The target is a MoaD/ThiS family protein from Chloroflexota.

Target sequence: MPTLRIPTHLRSHTEEQREVRVSGDTVAKILADFATRYPAVRPHVFDENGELRPFVNLFLNDEDVRFLQGTETHVNEDDRLMLLSTVAGG

Starting nanobody, numbered sequentially along the chain: QVQLQESGGGLVQAGGSLRLSCAASGSDLSNYIVGWYRQAPGKQRELLASIAGNGRARYADSVKDRFTISRDNAKNTVYLQINSLKPEDTAVYYCNSYLIDDDGDQESYWGQGTQVTVSS

Computed backbone of the complex, before any changes:
């Protein structure tokens, strides 16, 4: 199963886990599985249309999925995803 | 800590070119990933290109044949060359610098933007 790294400030919504195992063979399915298992993350990750919020990003094996096929990007069983959220800046 | 200032925008006729600059102060950009984005009125902000600290560049499909990102670490500046401009490229162009730690927490800094207007 692929793994999803959780940013620090969202871990209170994922049972204090740094990383979770997720199911799906596309980014879209992975995100749906994640939100189903941990519904409290939904308002922090998705907008009211079900799309990723601005300043929330997703990397697959250190590549920004927006440079791949976005939510239709294929995910292999050993892949590592990292959910990114901005914690500092201006 | 990082302050970014875009420049190089303006009014240009279709088919023209511009070189946008993203100059940084406050910190050295050499370890940051720097991205160029644009936002047209009423649309979402669109990622166009990024360049990593090691110089590896990535491009959105919509612009990869016309846009080139580069960095000059000695000048603490990242550039976006935008060629063969079309009216649909009209937008405010922003640069963003960010660092990602192992926990997925990112420091992210935005510039004020530079307007590009392409007339037919």
């Amino acid at each position: 199963m692929p793994t999803l790294r959780i940013p620090t400030h969202l871990r209170s919504h994922t049972e204090e886990q740094r990383e979770v195992r997720v199911s799906g063979d596309t980014v879209a399915k992975i995100l749906a599985d994640f939100a189903t298992r941990y519904p409290a993350v939904r308002p922090h990750v998705f907008d009211e249309n079900g799309e990723l919020r601005p300043f929330v990003n997703l990397f697959l094996n250190d590549e920004d999925v927006r440079f791949l096929q976005g939510t239709e990007t294929h995910v292999n069983e050993d892949d590592r995803l990292m959910l990114l959220s901005t914690v500092a800046g201006g | 800590q990082v302050q970014l200032q875009e420049s190089g925008g303006g009014l240009v006729q279709a088919g023209g070119s511009l070189r946008l600059s993203c100059a940084a102060s406050g910190s050295d950009l050499s370890n940051y990933i720097v991205g160029w984005y644009r936002q047209a009125p009423g649309k979402q902000r669109e990622l166009l290109a990024s360049i990593a600290g090691n110089g590896r560049a990535r491009y959105a499909d919509s612009v990869k044949d016309r846009f080139t990102i580069s960095r000059d670490n000695a000048k603490n500046t990242v550039y976006l060359q935008i060629n063969s401009l079309k009216p649909e490229d009209t937008a405010v162009y922003y640069c963003n610098s960010y660092l990602i730690d192992d926990d997925g927490d990112q420091e992210s800094y935005w510039g004020q933007g530079t307007q590009v207007t392409v007339s037919s």

All structures and binding outcomes described here are computed predictions, not measurements.

The first mutant changes Ala52 to Phe and Asn54 to Asp, two CDR2 positions with no steady contact with the target. The pair is predicted to strengthen binding and becomes the running best. Phe52 rests against target Phe59, while Asp54 finds no partner. Added aromatic packing is the likely benefit, although neither change is tested alone.

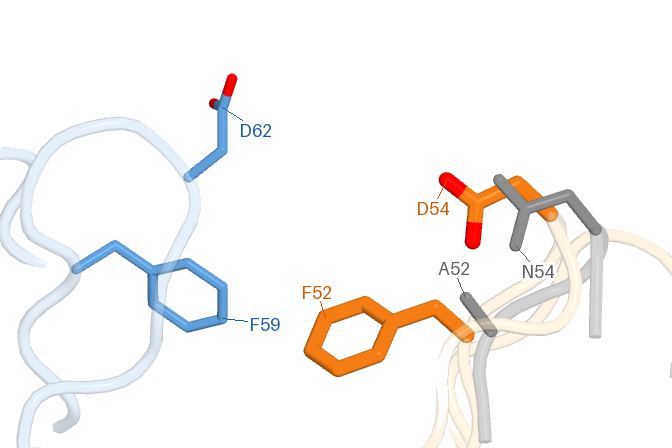
Ala52 to Phe and Asn54 to Asp near target Phe59 and Asp62, with old side chains gray, new ones orange and target residues blue. Only one of the repeated predictions is pictured each time, with dashes for its possible hydrogen bonds; the text follows the consensus of the predictions, so the two can differ.

Arg56 to Tyr comes with Gln106 to Thr. Arg56 forms a salt bridge with target Glu63. Gln106, in CDR3, pairs its backbone with target Ser85 and Val87 and hydrogen-bonds to target Thr86. The calculation strongly disfavors this mutant and yields no reliable pose. Tyrosine cannot replace the salt bridge, which may contribute.

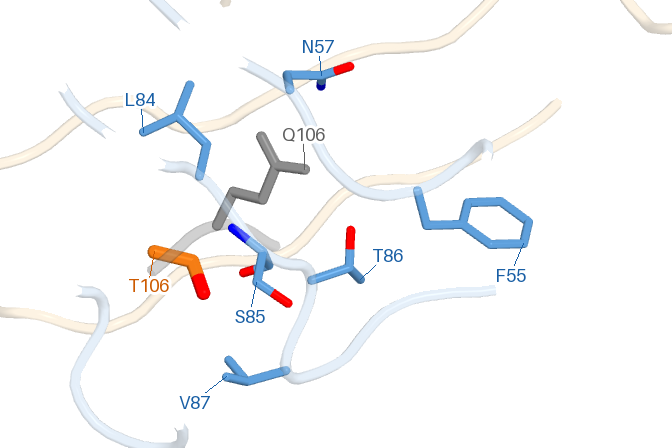
Gln106 to Thr, overlaid on the earlier pose near target Ser85, Thr86 and Val87.

Asp103 to His and Ser108 to Asn alter, respectively, a salt-bridge partner of target Arg11 and a residue whose backbone bonds to target Ala88 and Gly90. Predicted binding weakens. The placement is uncertain, but losing a negative charge beside arginine is a plausible cost.

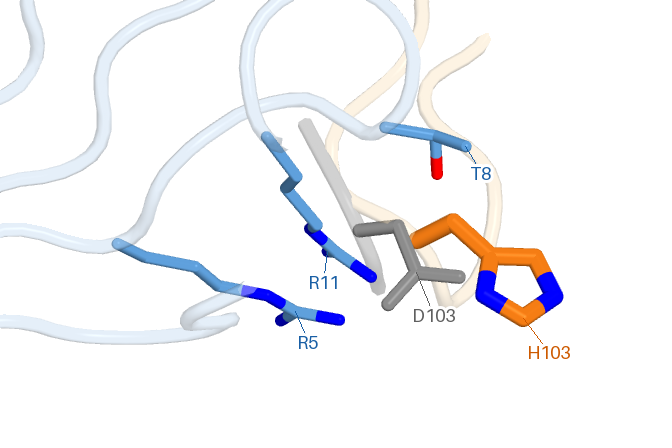
Asp103 to His near target Arg5, Thr8 and Arg11.

Arg58 to Ile is combined with Gln106 to Ser. The arginine both pairs with target Glu63 and lies against target Phe67, and the glutamine runs along target Ser85 to Val87. Binding is predicted to weaken greatly, and no dependable structure emerges. Isoleucine probably lacks the reach, as well as the charge, for arginine's double role.

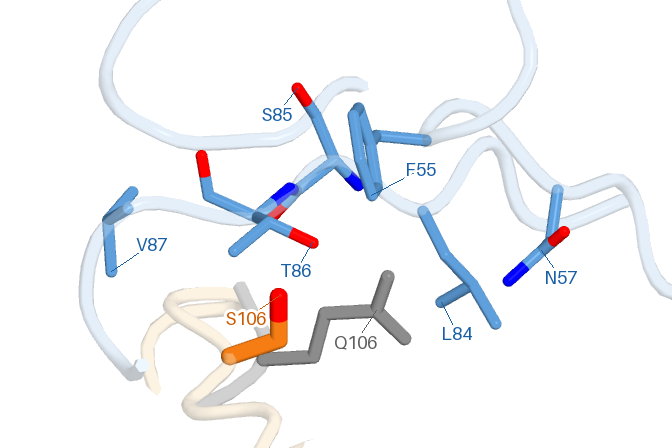
Gln106 to Ser, overlaid on the earlier pose near target Leu84 to Val87.

Ser50 to Arg replaces a small residue touching target Phe67, and Gln106 to Pro replaces a backbone partner of target Ser85 and Val87. The mutant is disfavored by the calculation. With no clear pose, the reasons are conjectural: arginine may crowd the ring, and proline has no backbone NH to donate.

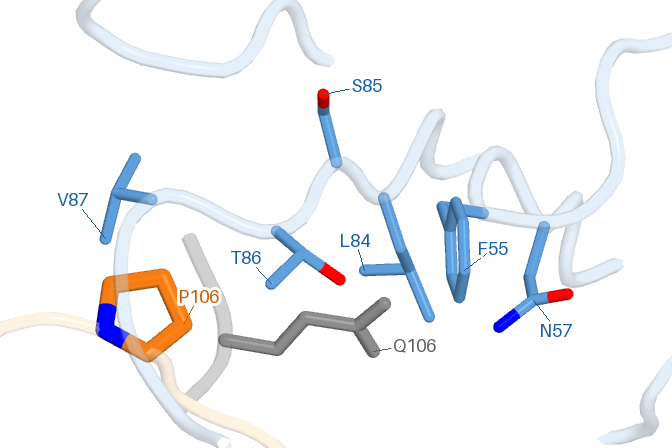
Gln106 to Pro, superimposed on the earlier pose beside target Ser85 and Val87.

Another mutant joins Ser50 to Thr, beside target Phe67, with Asp105 to Tyr. Asp105 hydrogen-bonds to both the backbone and side chain of target Thr8 and touches target Val87. These changes are predicted to weaken binding. The geometry is unresolved, though a bulky phenol seems unlikely to reproduce the bonds of a compact carboxylate.

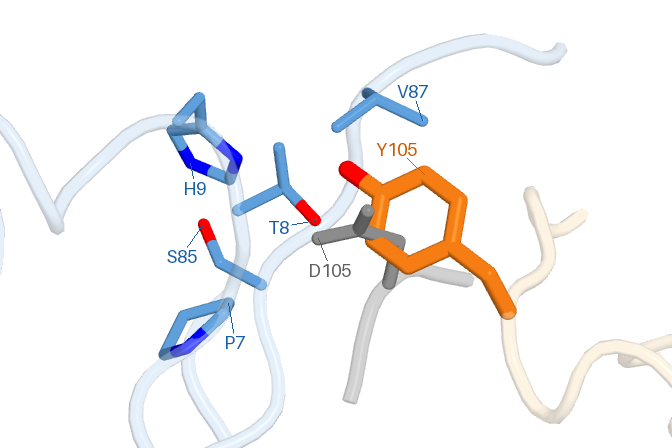
Asp105 to Tyr, overlaid on the earlier pose near target Thr8, His9 and Val87.

Asp102 to Glu and Gln106 to Ala affect two residues that bond through their backbones, the former to target Arg5 and the latter to target Ser85 and Val87. The calculation disfavors the pair without settling on a pose. Alanine may be too small to maintain glutamine's packing against target Thr86.

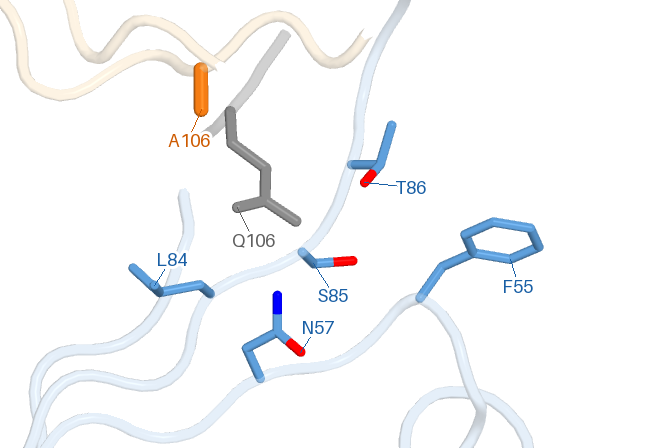
Gln106 to Ala, superimposed on the earlier pose near target Leu84, Ser85 and Thr86.

Arg58 to Val accompanies Gly104 to Pro. Arg58 engages target Glu63 and Phe67, while Gly104 shares a backbone hydrogen bond with target Ser85. Predicted binding falls sharply, and the complex is poorly defined. The missing charge, proline's constraint on the loop, or both could be responsible.

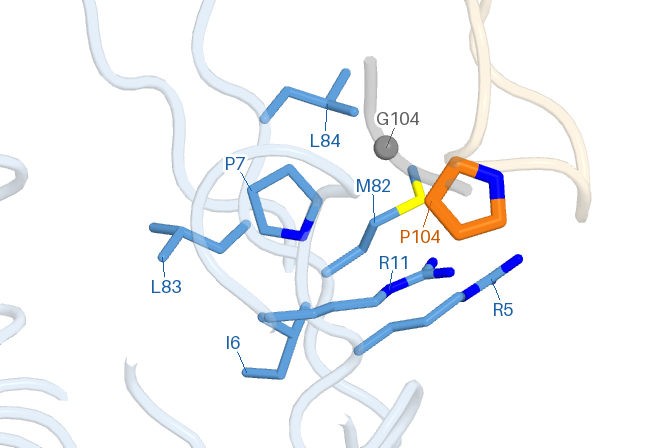
Gly104 to Pro near target Arg5, Ile6, Met82 and Leu84.

Phe52 to Ile and Ile100 to Val change two residues that meet target Phe59, with Ile100 also touching target Leu84. This mutant is disfavored by the calculation. Its contacts cannot be assigned, but both side chains shrink while staying nonpolar, which suggests that size and shape matter on this patch.

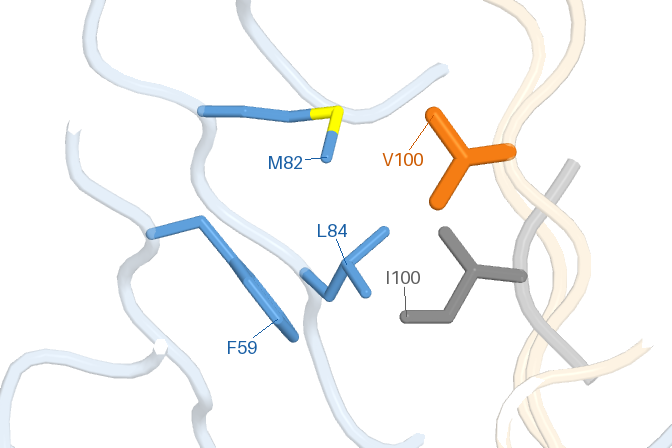
Ile100 to Val near target Phe59, Met82 and Leu84.

Ser50 to Gln is paired with Asp105 to Tyr, at the contacts with target Phe67 and Thr8 respectively. Binding is predicted to weaken. Gln50 still meets the ring, but Tyr105 only grazes the threonine and the binder shifts. Binder Asp103 loses target Arg11, and binder Gly104 loses its bond to target Ser85. New contacts, including binder Gln44 with target Glu51, apparently do not compensate, suggesting that Asp105 helps hold CDR3 in register.

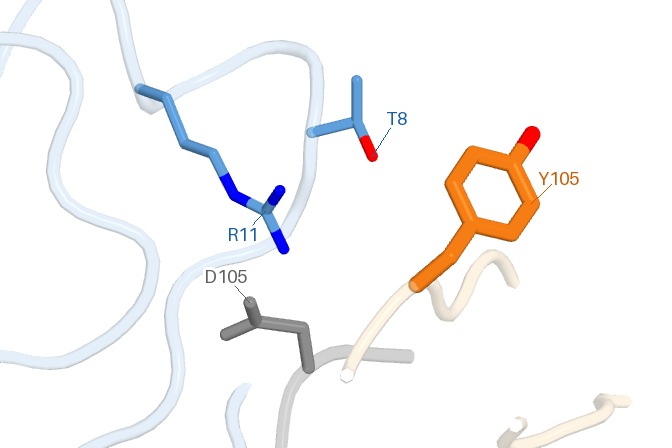
Asp105 to Tyr near target Thr8 and Arg11, with the old binder overlaid on the new pose.

Asp105 to Asn and Gln106 to Glu move a negative charge one step along the loop, from the partner of target Thr8 to the partner of target Thr86. The calculation strongly disfavors the exchange and offers no trustworthy pose. Since the shapes hardly change, the placement of charge and hydrogen-bond acceptors probably matters.

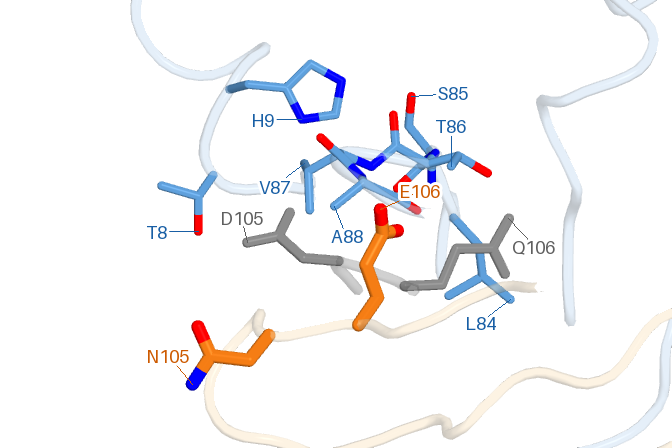
Asp105 to Asn and Gln106 to Glu, overlaid on the earlier pose near target Thr8 and Thr86.

Arg56 to Leu replaces a salt-bridge partner of target Glu63, and Asp101 to Ser replaces a residue with no lasting target contact. Weaker binding is predicted. The pose is uncertain, but as with tyrosine at binder position 56, loss of the positive charge is a reasonable suspect.

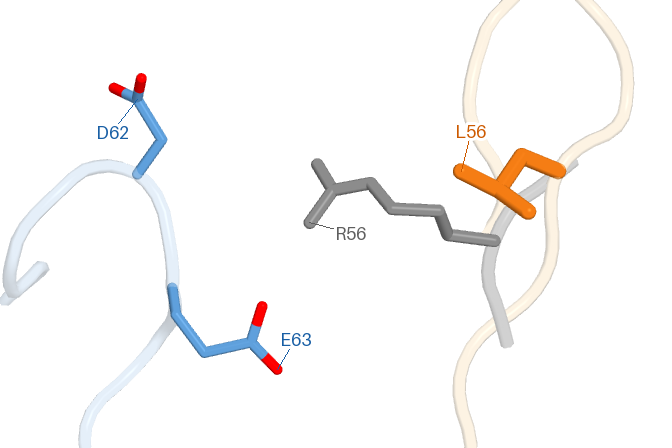
Arg56 to Leu near target Asp62 and Glu63.

Asp103 to Glu and Gln106 to Tyr enlarge the residues facing target Arg11 and Thr86. The mutant is disfavored by the calculation and cannot be placed reliably. Charge is conserved, so fit may be at fault, though no contacts show where.

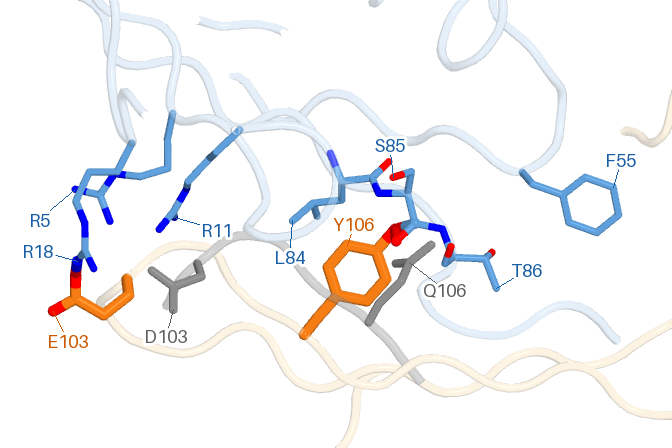
Asp103 to Glu and Gln106 to Tyr near target Arg11, Leu84 and Thr86.

Gly104 to Phe and Gln106 to Val change two backbone partners of target Ser85. This mutant is predicted to strengthen binding greatly and becomes the running best. Phe104 lies against target Arg5, Arg18 and Met82, and Val106 against target Leu84 and Thr86. Elsewhere, binder Ile33 reaches target Phe59, binder Asp102 trades target Arg5 for Arg18, and binder Trp110 leaves target Phe55. Burial of nonpolar surface, including the arginine stems, plausibly outweighs the lost backbone bonds, but the credit cannot be divided between the changes.

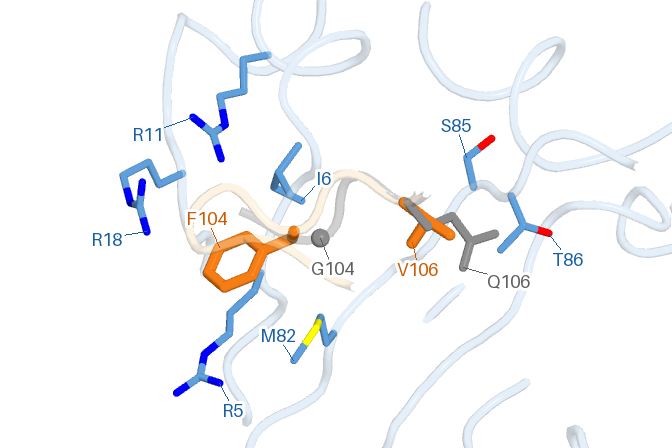
Gly104 to Phe and Gln106 to Val near target Arg5, Arg18, Met82 and Thr86.

Gly53 to Pro comes with Asp102 to Glu. The glycine has no steady target partner, and the aspartate's backbone bonds to target Arg18. The calculation favors the pair, and both pass into the running best. Glu102 keeps the same bond and Pro53 adds no contact, so the contacts do not explain the gain. Proline may stiffen CDR2.

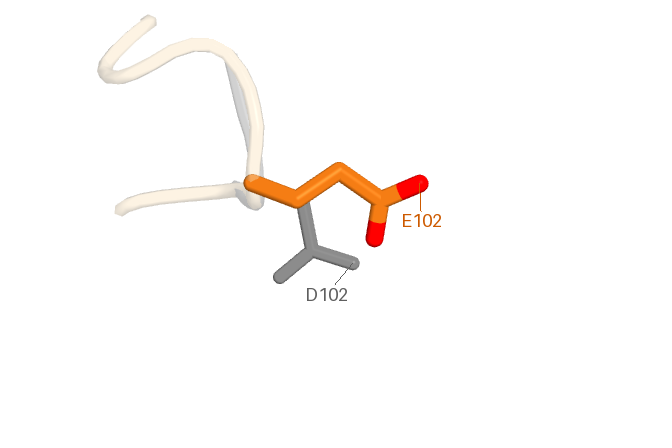
Asp102 to Glu, with no target residue close enough to be drawn.

Phe104 to Asn and Val106 to Gly replace a ring that now touches target Arg5, Ile6 and Met82 and a branched side chain against target Leu84 and Thr86. Predicted binding is much weaker, so the running best stands. Asn104 only brushes target Arg5 and Arg11, the binder moves, and its Phe52 leaves target Phe59. Gly106 regains a backbone bond to target Ser85, which appears to be a poor substitute for the packing.

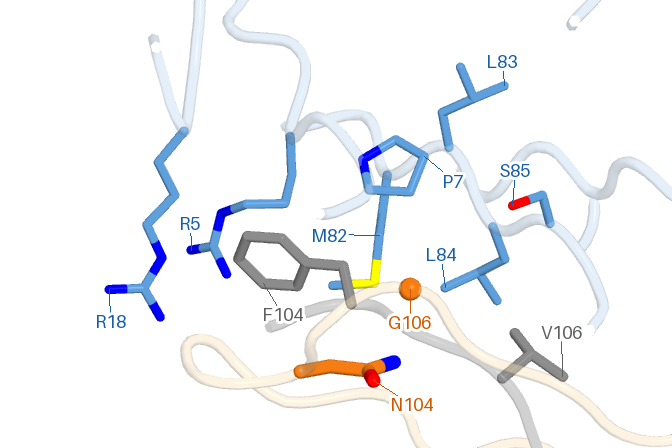
Phe104 to Asn and Val106 to Gly near target Arg5, Met82, Leu84 and Ser85.

The best design overall carries Ala52 to Phe, Gly53 to Pro, Asn54 to Asp, Asp102 to Glu, Gly104 to Phe and Gln106 to Val. The calculation favors it far above the start and models its interface with confidence.

Final sequence: QVQLQESGGGLVQAGGSLRLSCAASGSDLSNYIVGWYRQAPGKQRELLASIFPDGRARYADSVKDRFTISRDNAKNTVYLQINSLKPEDTAVYYCNSYLIDEDFDVESYWGQGTQVTVSS

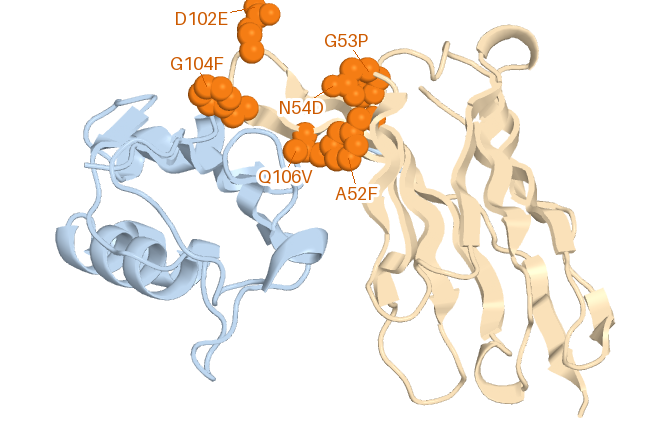
The final complex, with the target pale blue, the binder pale orange and side chains that differ from the start as orange spheres.

The predictions favor a binder that covers the target's exposed strands with substantial nonpolar side chains. Binder Ile33, Phe52, Tyr98 and Ile100 gather around target Phe59. An aromatic ring at binder position 104 covers target Arg5, Ile6 and Met82, and valine at 106 fits against target Leu84 and Thr86.

Around this core, the favored designs keep binder Arg56 and Arg58 opposite target Glu63, Asp103 opposite target Arg11 and Arg18, Asp105 bonded to target Thr8, and a small Ser50 against target Phe67. Because changes come in pairs, the case for each single position is inferred. With that caution, the predictions argue against removing these charges, shrinking the nonpolar side chains, or placing proline at binder position 104 or 106.